# Shaping a helical minibinder against aldoketomutase

The target is aldoketomutase, also called glyoxalase I. Its binding site is a stretch of β-strands and neighbouring loops, faced by the two helices of a 65-residue minibinder.

Target sequence: MSSELIHTCYRIVEIDRSVAFYGALGFEEVHRMSLPDGATNVFMGLPGDGARLELTYNPGVESYDVGSGYGHIAVTTGDLDSALADLAEQGITPEKPPYTVSDGGSRICFVRDPDDYRIELIERG

Starting binder: QSEADIKREFEDELRAKDEEYARRFYAAMASGGPEVPRVREDARNAFWEALGDYLERLRRWRASQ

Backbone model:
């Protein structure tokens, strides 16, 4: 039996805006678990990939400090321009316009989600 | 059995888990609250277990087609 990375968990301050952000990147909500006090976990995944992203909402928390040691996660997209257009409607723009690392390579860019978690977008397709 | 049946069974299991953990949450609150963090952790673990079982069943079904 081989090991497998199961999920990454991000603490978020607002559910709907985070769900909309990852929706623009192709994630779908697989399940949501809410306790009566409002504490909520949202489990999101790319099609066919289970649920590798967990978003944790804790009532009453208005901000989180991501810290200096966090890098990013990377996701692929089949249409980077479309994803960025959807993000622009949410008021989110990439750190720099899309670029390639090497000749013939994929276009990439970095965006930050609504809680400042950095995400690398890699165009494949 | 179809792929849609496997997904429906997964969704039914999640609905049952949500109801179970809601009941446990209210019991934890009635006891003053010290068990609330454990109930939340147990609910998270139940979701991950159910998802793992679903993905394995789906993988096996697809391999048999």
């Amino acid at each position: 039996m081989s090991s497998e990375l199961i999920h990454t968990c991000y603490r978020i301050v607002e559910i709907d805006r985070s769900v909309a952000f990852y929706g623009a990147l192709g994630f779908e909500e697989v399940h949501r678990m809410s306790l009566p006090d409002g504490a909520t976990n949202v489990f999101m995944g790319l099609p066919g990939d289970g649920a590798r992203l967990e978003l944790t909402y804790n009532p009453g928390v208005e901000s989180y400090d991501v810290g200096s040691g966090y890098g990013h996660i990377a996701v692929t997209t089949g249409d980077l321009d479309s994803a960025l257009a959807d993000l622009a409607e949410q008021g989110i723009t990439p750190e720099k316009p899309p670029y390639t690392v090497s000749d013939g390579g994929s276009r990439i860019c970095f965006v930050r989600d609504p809680d400042d978690y950095r995400i690398e977008l890699i165009e494949r397709g | 059995q179809s792929e849609a049946d496997i997904k429906r069974e997964f969704e039914d299991e999640l609905r049952a888990k949500d109801e179970e953990y809601a009941r446990r949450f209210y019991a934890a609150m009635a006891s003053g609250g010290p068990e609330v963090p454990r109930v939340r952790e147990d609910a998270r673990n139940a979701f991950w277990e159910a998802l793992g079982d679903y993905l394995e069943r789906l993988r096996r079904w697809r391999a048999s087609q």

None of these binders has been made or assayed, so structures and outcomes alike are computed predictions. Each variant is built from and compared with the incumbent, the best design so far. Residues belong to the binder unless assigned to the target.

## Aspartate 18 to glutamine, tyrosine 26 to methionine, arginine 40 to leucine

Does this variant lose affinity for the target? Yes, predicted affinity falls sharply, and the starting design stays.

In the incumbent, Asp18 hydrogen-bonds to target His31, and Tyr26 rests on target Pro36. Arg40 hydrogen-bonds to the target's Asn41, Asn58 and the backbone of Thr40 and Tyr57. Leucine cannot make those bonds, a plausible cause, but the variant has no reliable pose to inspect.

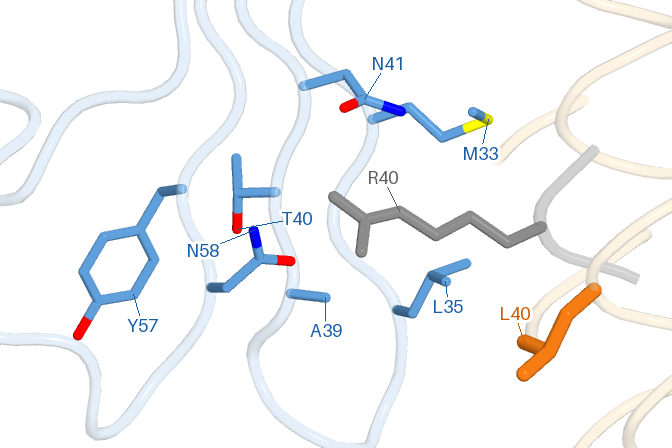
Arginine 40 to leucine near target Leu35, Asn41 and Asn58, with the old side chain gray, the new one orange and target residues blue. Dashes in these pictures mark polar contacts in a single prediction; the text goes by what most predictions agree on, which may be fewer bonds.

## Phenylalanine 25 to histidine, arginine 40 to tryptophan

Could these mutations cost the binder some of its grip? Yes, the modelled grip loosens greatly, and both are dropped.

No dependable complex emerges. Histidine is more polar than Phe25, which lies against target Leu35, Pro36 and Asp37, while rigid tryptophan probably cannot reproduce arginine's hydrogen bonding.

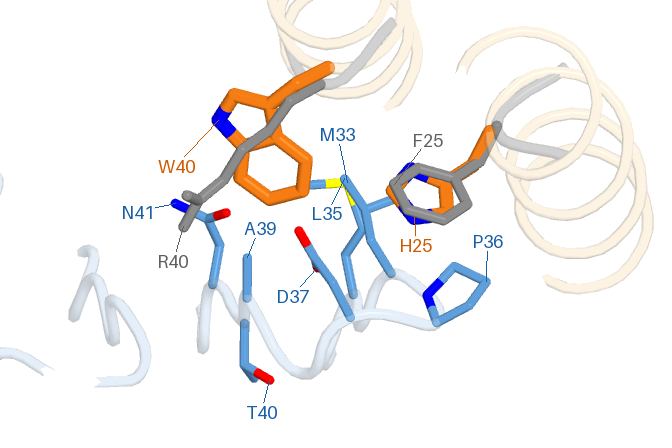
Arginine 40 to tryptophan and phenylalanine 25 to histidine, with target Leu35, Pro36 and Asn41.

## Phenylalanine 25 to isoleucine, tryptophan 48 to tyrosine

Does this pair give the target a stronger partner? Yes, a much stronger one is predicted, and it becomes the incumbent.

Ile25 keeps the nonpolar contact with target Leu35 and Pro36. Tyr48 covers less surface than tryptophan but stays against target His7 and Phe43, and it hydrogen-bonds to target Glu54, which Trp48 only touches. Either mutation could carry the gain.

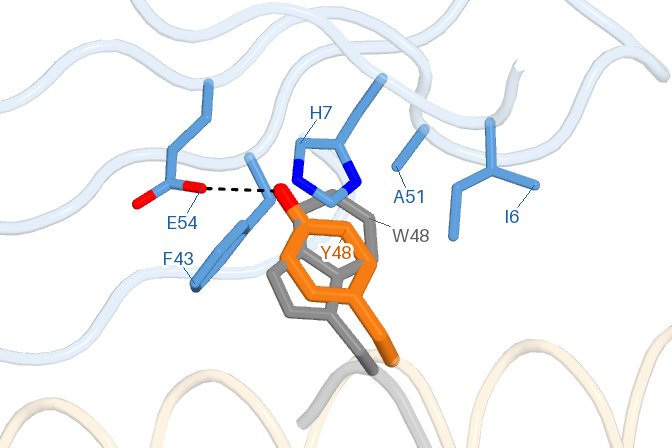
Tryptophan 48 to tyrosine, with target His7, Phe43 and Glu54.

## Arginine 40 to methionine, alanine 43 to serine

Is this variant a weaker or stronger partner? Far weaker, the prediction suggests, so the incumbent stands.

Its placement is uncertain. Methionine is long and flexible but cannot replace Arg40's hydrogen bonds, and serine brings a hydroxyl to where Ala43 meets the target's nonpolar Met33.

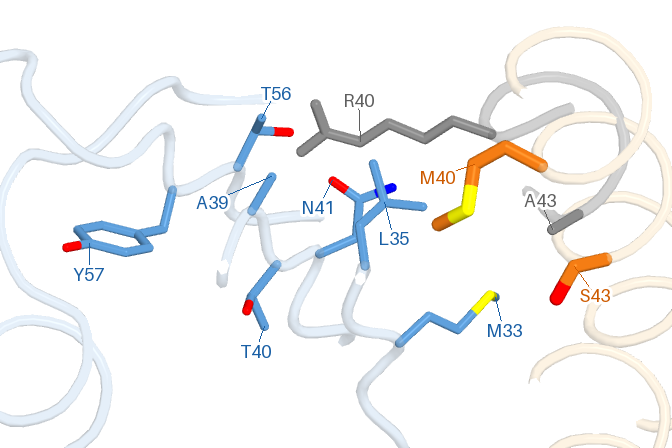
Arginine 40 to methionine and alanine 43 to serine, with target Met33, Leu35 and Asn41.

## Arginine 40 to alanine, arginine 44 to lysine, phenylalanine 47 to aspartate

Do these mutations damage the interface? Yes, binding is expected to suffer badly, and none is kept.

In the incumbent, Arg44 forms a salt bridge with target Glu54 and a hydrogen bond with target His7. Phe47 covers target Val30, His31, Phe43 and Ala51. Putting a charge on that largely nonpolar patch is probably costly, as is truncating Arg40, though no trustworthy pose confirms this.

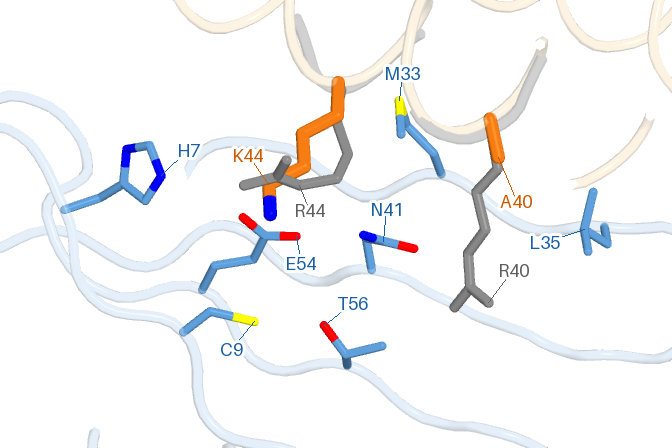
Arginine 40 to alanine and arginine 44 to lysine, with target His7, Asn41 and Glu54.

## Valine 36 to leucine, arginine 44 to serine, phenylalanine 47 to methionine

Does this variant lose affinity? Yes, much of the computed affinity is lost, and the incumbent remains.

Ser44 hydrogen-bonds to target Glu54 but cannot pair with its charge. Met47 retains only target Phe43 from the ring's broad footprint, and Leu36 grazes target Asp37. The hydrogen bonds from Arg40 to target Asn41 and Tyr48 to target Glu54 also vanish, suggesting that the damage spreads.

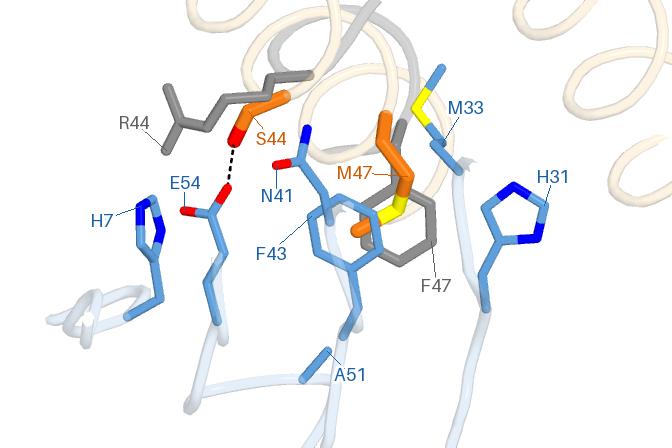
Phenylalanine 47 to methionine and arginine 44 to serine, with target His31, Phe43 and Glu54.

## Lysine 7 to arginine, aspartate 18 to glutamate, isoleucine 25 to methionine, tyrosine 26 to arginine

Could this set cost the binder some grip? Yes, the predicted grip slackens markedly, so it is discarded.

Arg7 gains a hydrogen bond to the target's Val30 backbone, and Met25 and Arg26 still meet target Pro36. However, the longer Glu18 gives up the bond to target His31 and lies against target Met33. The binder shifts, losing Arg44's salt bridge and Arg40's bond to target Asn41, which may outweigh the gains.

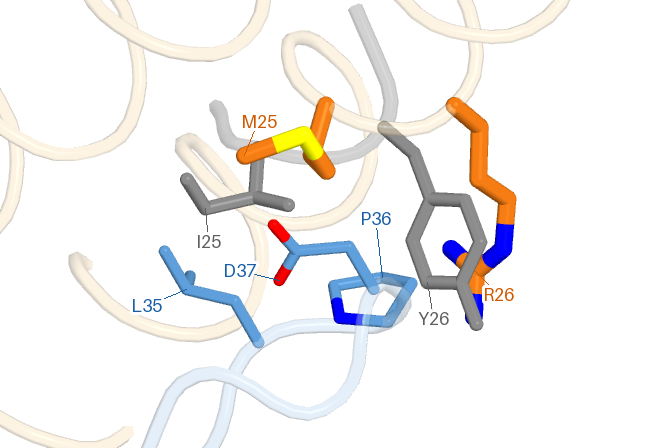
Isoleucine 25 to methionine and tyrosine 26 to arginine, with target Leu35, Pro36 and Asp37.

## Aspartate 12 to glutamate, lysine 17 to isoleucine, proline 34 to glutamate, leucine 51 to aspartate

Does the target get a stronger partner here? Yes, a stronger one as modelled, and all four mutations carry forward.

Leu51 merely rests against target Gly50 and Ala51, whereas Asp51 hydrogen-bonds to that alanine's backbone. Ile17 brushes target Met33, and Glu12 and Glu34 make no lasting contact. Elsewhere, Phe10 reaches target Val30 and Met29 reaches target Asp37. The backbone bond may help, but its effect is not isolated.

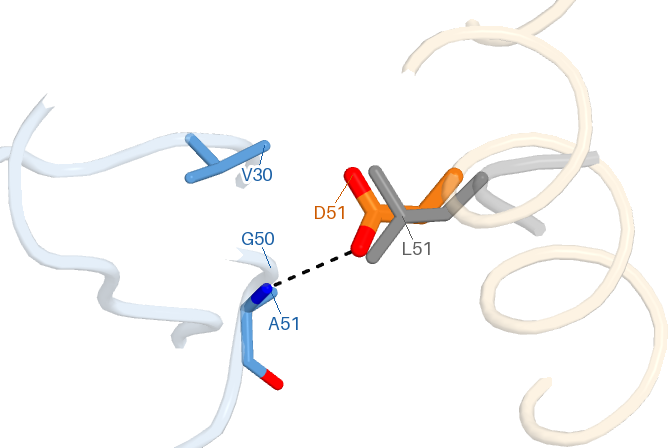
Leucine 51 to aspartate, with target Val30, Gly50 and Ala51.

## Alanine 22 to arginine, valine 36 to phenylalanine, aspartate 51 to isoleucine

Is this variant a weaker or stronger partner? Much weaker, by prediction, and it is set aside.

No convincing pose results. Ala22 and Val36 sit against target Pro36 and Asp37 respectively, so bulky replacements may crowd that stretch. Isoleucine's side chain also cannot make Asp51's hydrogen bond.

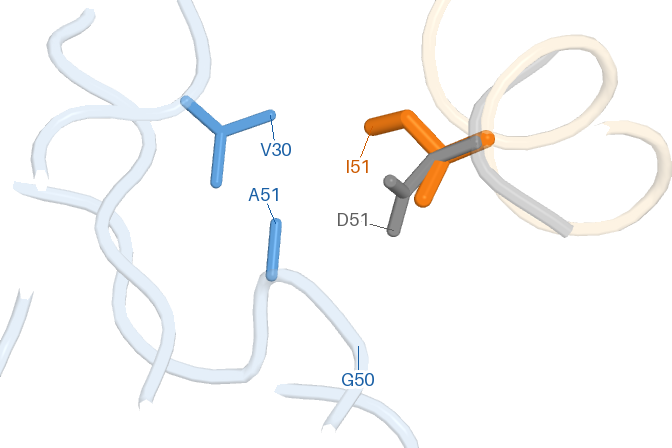
Aspartate 51 to isoleucine, with target Val30, Gly50 and Ala51.

## Tyrosine 26 to arginine, tyrosine 48 to tryptophan

Does this pair harm the interface? Yes, predicted binding suffers, and both tyrosines stay.

Arg26 still touches target Pro36. Trp48 keeps a hydrogen bond to target Glu54 and adds contact with target Ala51 and Arg52, so the local contacts do not explain the decline. Losses elsewhere may matter, including Phe10's contact with target Val30 and Arg40's bond to the target's Ala39 backbone.

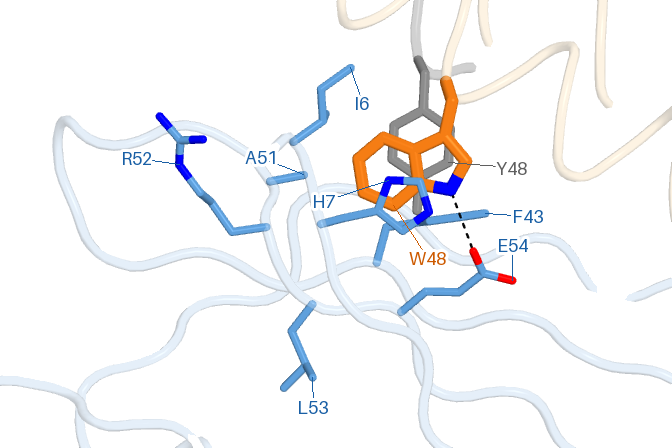
Tyrosine 48 to tryptophan, with target His7, Phe43, Arg52 and Glu54.

## Isoleucine 25 to phenylalanine, valine 36 to isoleucine, tyrosine 48 to tryptophan

Does this variant lose affinity? Yes, the computed loss is large, leaving the incumbent in place.

Phe25 and Trp48 preserve their positions' contacts, while Ile36 only skims target Asp37. Ala22 and Met29 part from the target, and Arg40 again loses its bond to target Ala39. Arg59 gains a salt bridge to target Glu4 but nears the target's like-charged Arg52. The larger side chains may seat the helices less well.

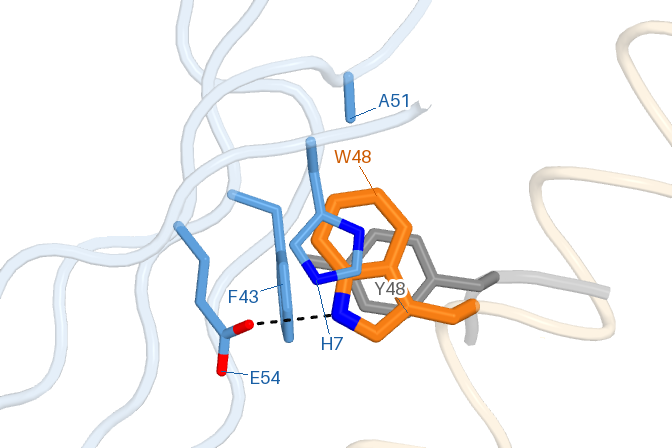
Tyrosine 48 to tryptophan, with target His7, Phe43, Ala51 and Glu54.

## Leucine 14 to valine, aspartate 18 to glutamate, alanine 22 to valine, aspartate 51 to leucine

Could these mutations cost some grip? Yes, a far looser grip is expected, and none is retained.

The variant cannot be placed reliably. Leu14 and Asp18 both engage target His31, and shortening one while lengthening the other may spoil that fit. Val22 adds bulk where alanine meets target Pro36, and Leu51 forfeits the bond to target Ala51.

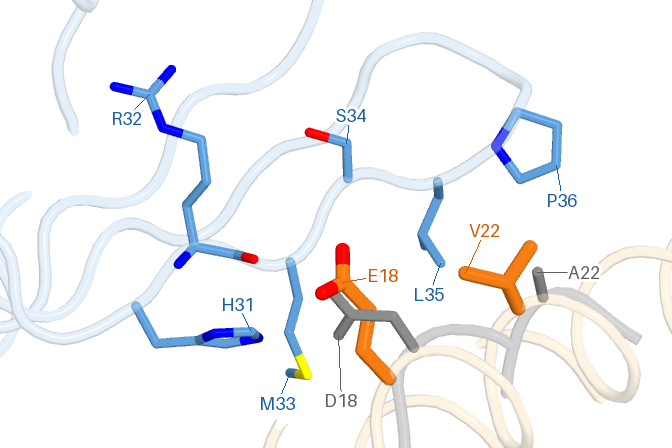
Aspartate 18 to glutamate and alanine 22 to valine, with target His31, Met33 and Pro36.

## Glutamate 13 to arginine, isoleucine 25 to valine, serine 64 to glutamine

Does this trio offer a stronger partner than the incumbent? Yes, it is predicted to be stronger, and it takes over.

The smaller Val25 holds target Leu35 and Pro36 but releases target Asp37. Tyr21 now lies against target Ser34 and hydrogen-bonds to its backbone, and Val36 meets target Leu35, although Ala22 and Tyr26 leave target Pro36. Valine may let the helix settle differently, but indirect effects of Arg13 and Gln64, which lack stable contacts, cannot be excluded.

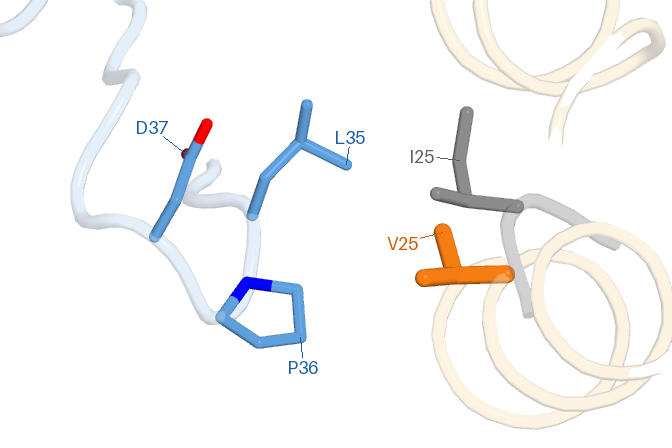
Isoleucine 25 to valine, with target Leu35, Pro36 and Asp37.

## Leucine 14 to valine, aspartate 18 to leucine, tyrosine 21 to arginine

Is this a weaker or stronger partner? Far weaker, it appears from the modelling, so the incumbent holds.

Leu18 cannot hydrogen-bond to target His31, Val14 has less reach toward it, and Arg21 removes the ring lying on target Ser34. Without a credible pose, these remain possible causes only.

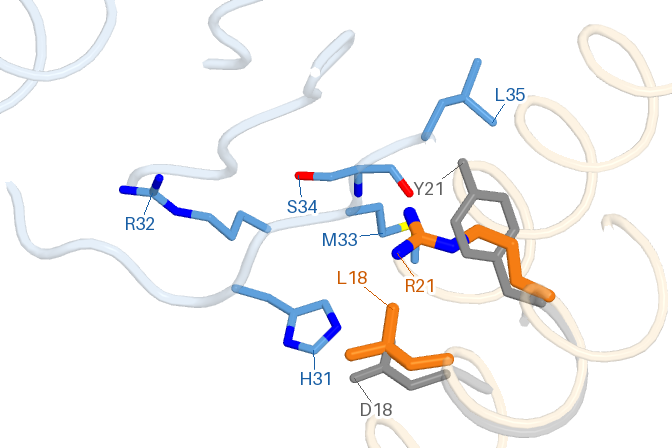
Tyrosine 21 to arginine and aspartate 18 to leucine, with target His31 and Ser34.

## Leucine 14 to isoleucine, isoleucine 17 to valine

Do these mutations damage the interface? Yes, binding is expected to suffer, and neither is adopted.

Ile14 still meets target His31, and Val17 grazes target Met33 as Ile17 does. The only contact lost is between Phe47 and target Met33, so the contacts offer little explanation.

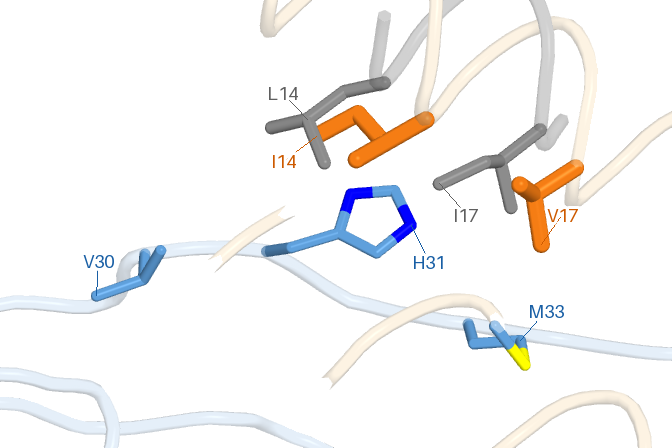
Leucine 14 to isoleucine and isoleucine 17 to valine, with target Val30, His31 and Met33.

## Tyrosine 21 to histidine, arginine 44 to glutamine

Does this variant lose affinity? Yes, predicted affinity drops steeply, and the incumbent is kept.

The shorter His21 only brushes target Ser34 and Leu35, without the backbone bond. Neutral Gln44 hydrogen-bonds to target Asn41 instead of engaging target His7 and Glu54, probably a poor exchange for a salt bridge.

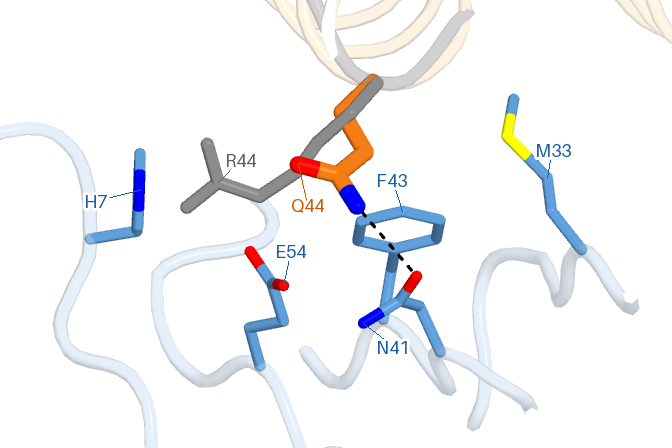
Arginine 44 to glutamine, with target His7, Asn41 and Glu54.

## What the target wants

The best design overall is the variant that introduces Arg13, Val25 and Gln64, inheriting Glu12, Ile17, Glu34, Tyr48 and Asp51. It is predicted to bind far better than the start, with a confidently modelled interface.

Final binder: QSEADIKREFEERLRAIDEEYARRVYAAMASGGEEVPRVREDARNAFYEADGDYLERLRRWRAQQ

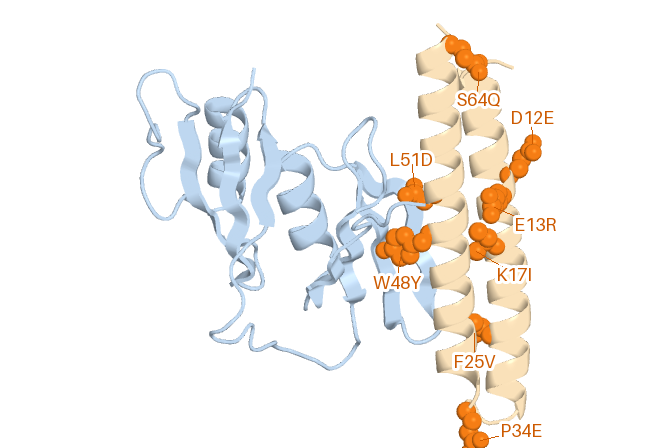
The whole final complex, with the target pale blue, the binder pale orange and side chains that differ from the start as orange spheres.

Because the mutations come in groups, preferences at single positions are inferences. On the second helix, the predictions favor Arg40 for hydrogen bonding to target Asn41, Arg44 for pairing with target Glu54, and Phe47 for covering the patch around target Val30 and Phe43. They also favor tyrosine over tryptophan at 48, and aspartate at 51 beside the target's Ala51 backbone.

On the first helix, they favor Leu14 and Asp18 at target His31, Tyr21 along target Ser34, and a small, branched nonpolar residue at 25 against target Leu35 and Pro36.

Variants fare worse in the predictions when they replace Arg40, Arg44 or Phe47, add bulk at 22, 25 or 36, or alter Leu14 or Asp18, even conservatively.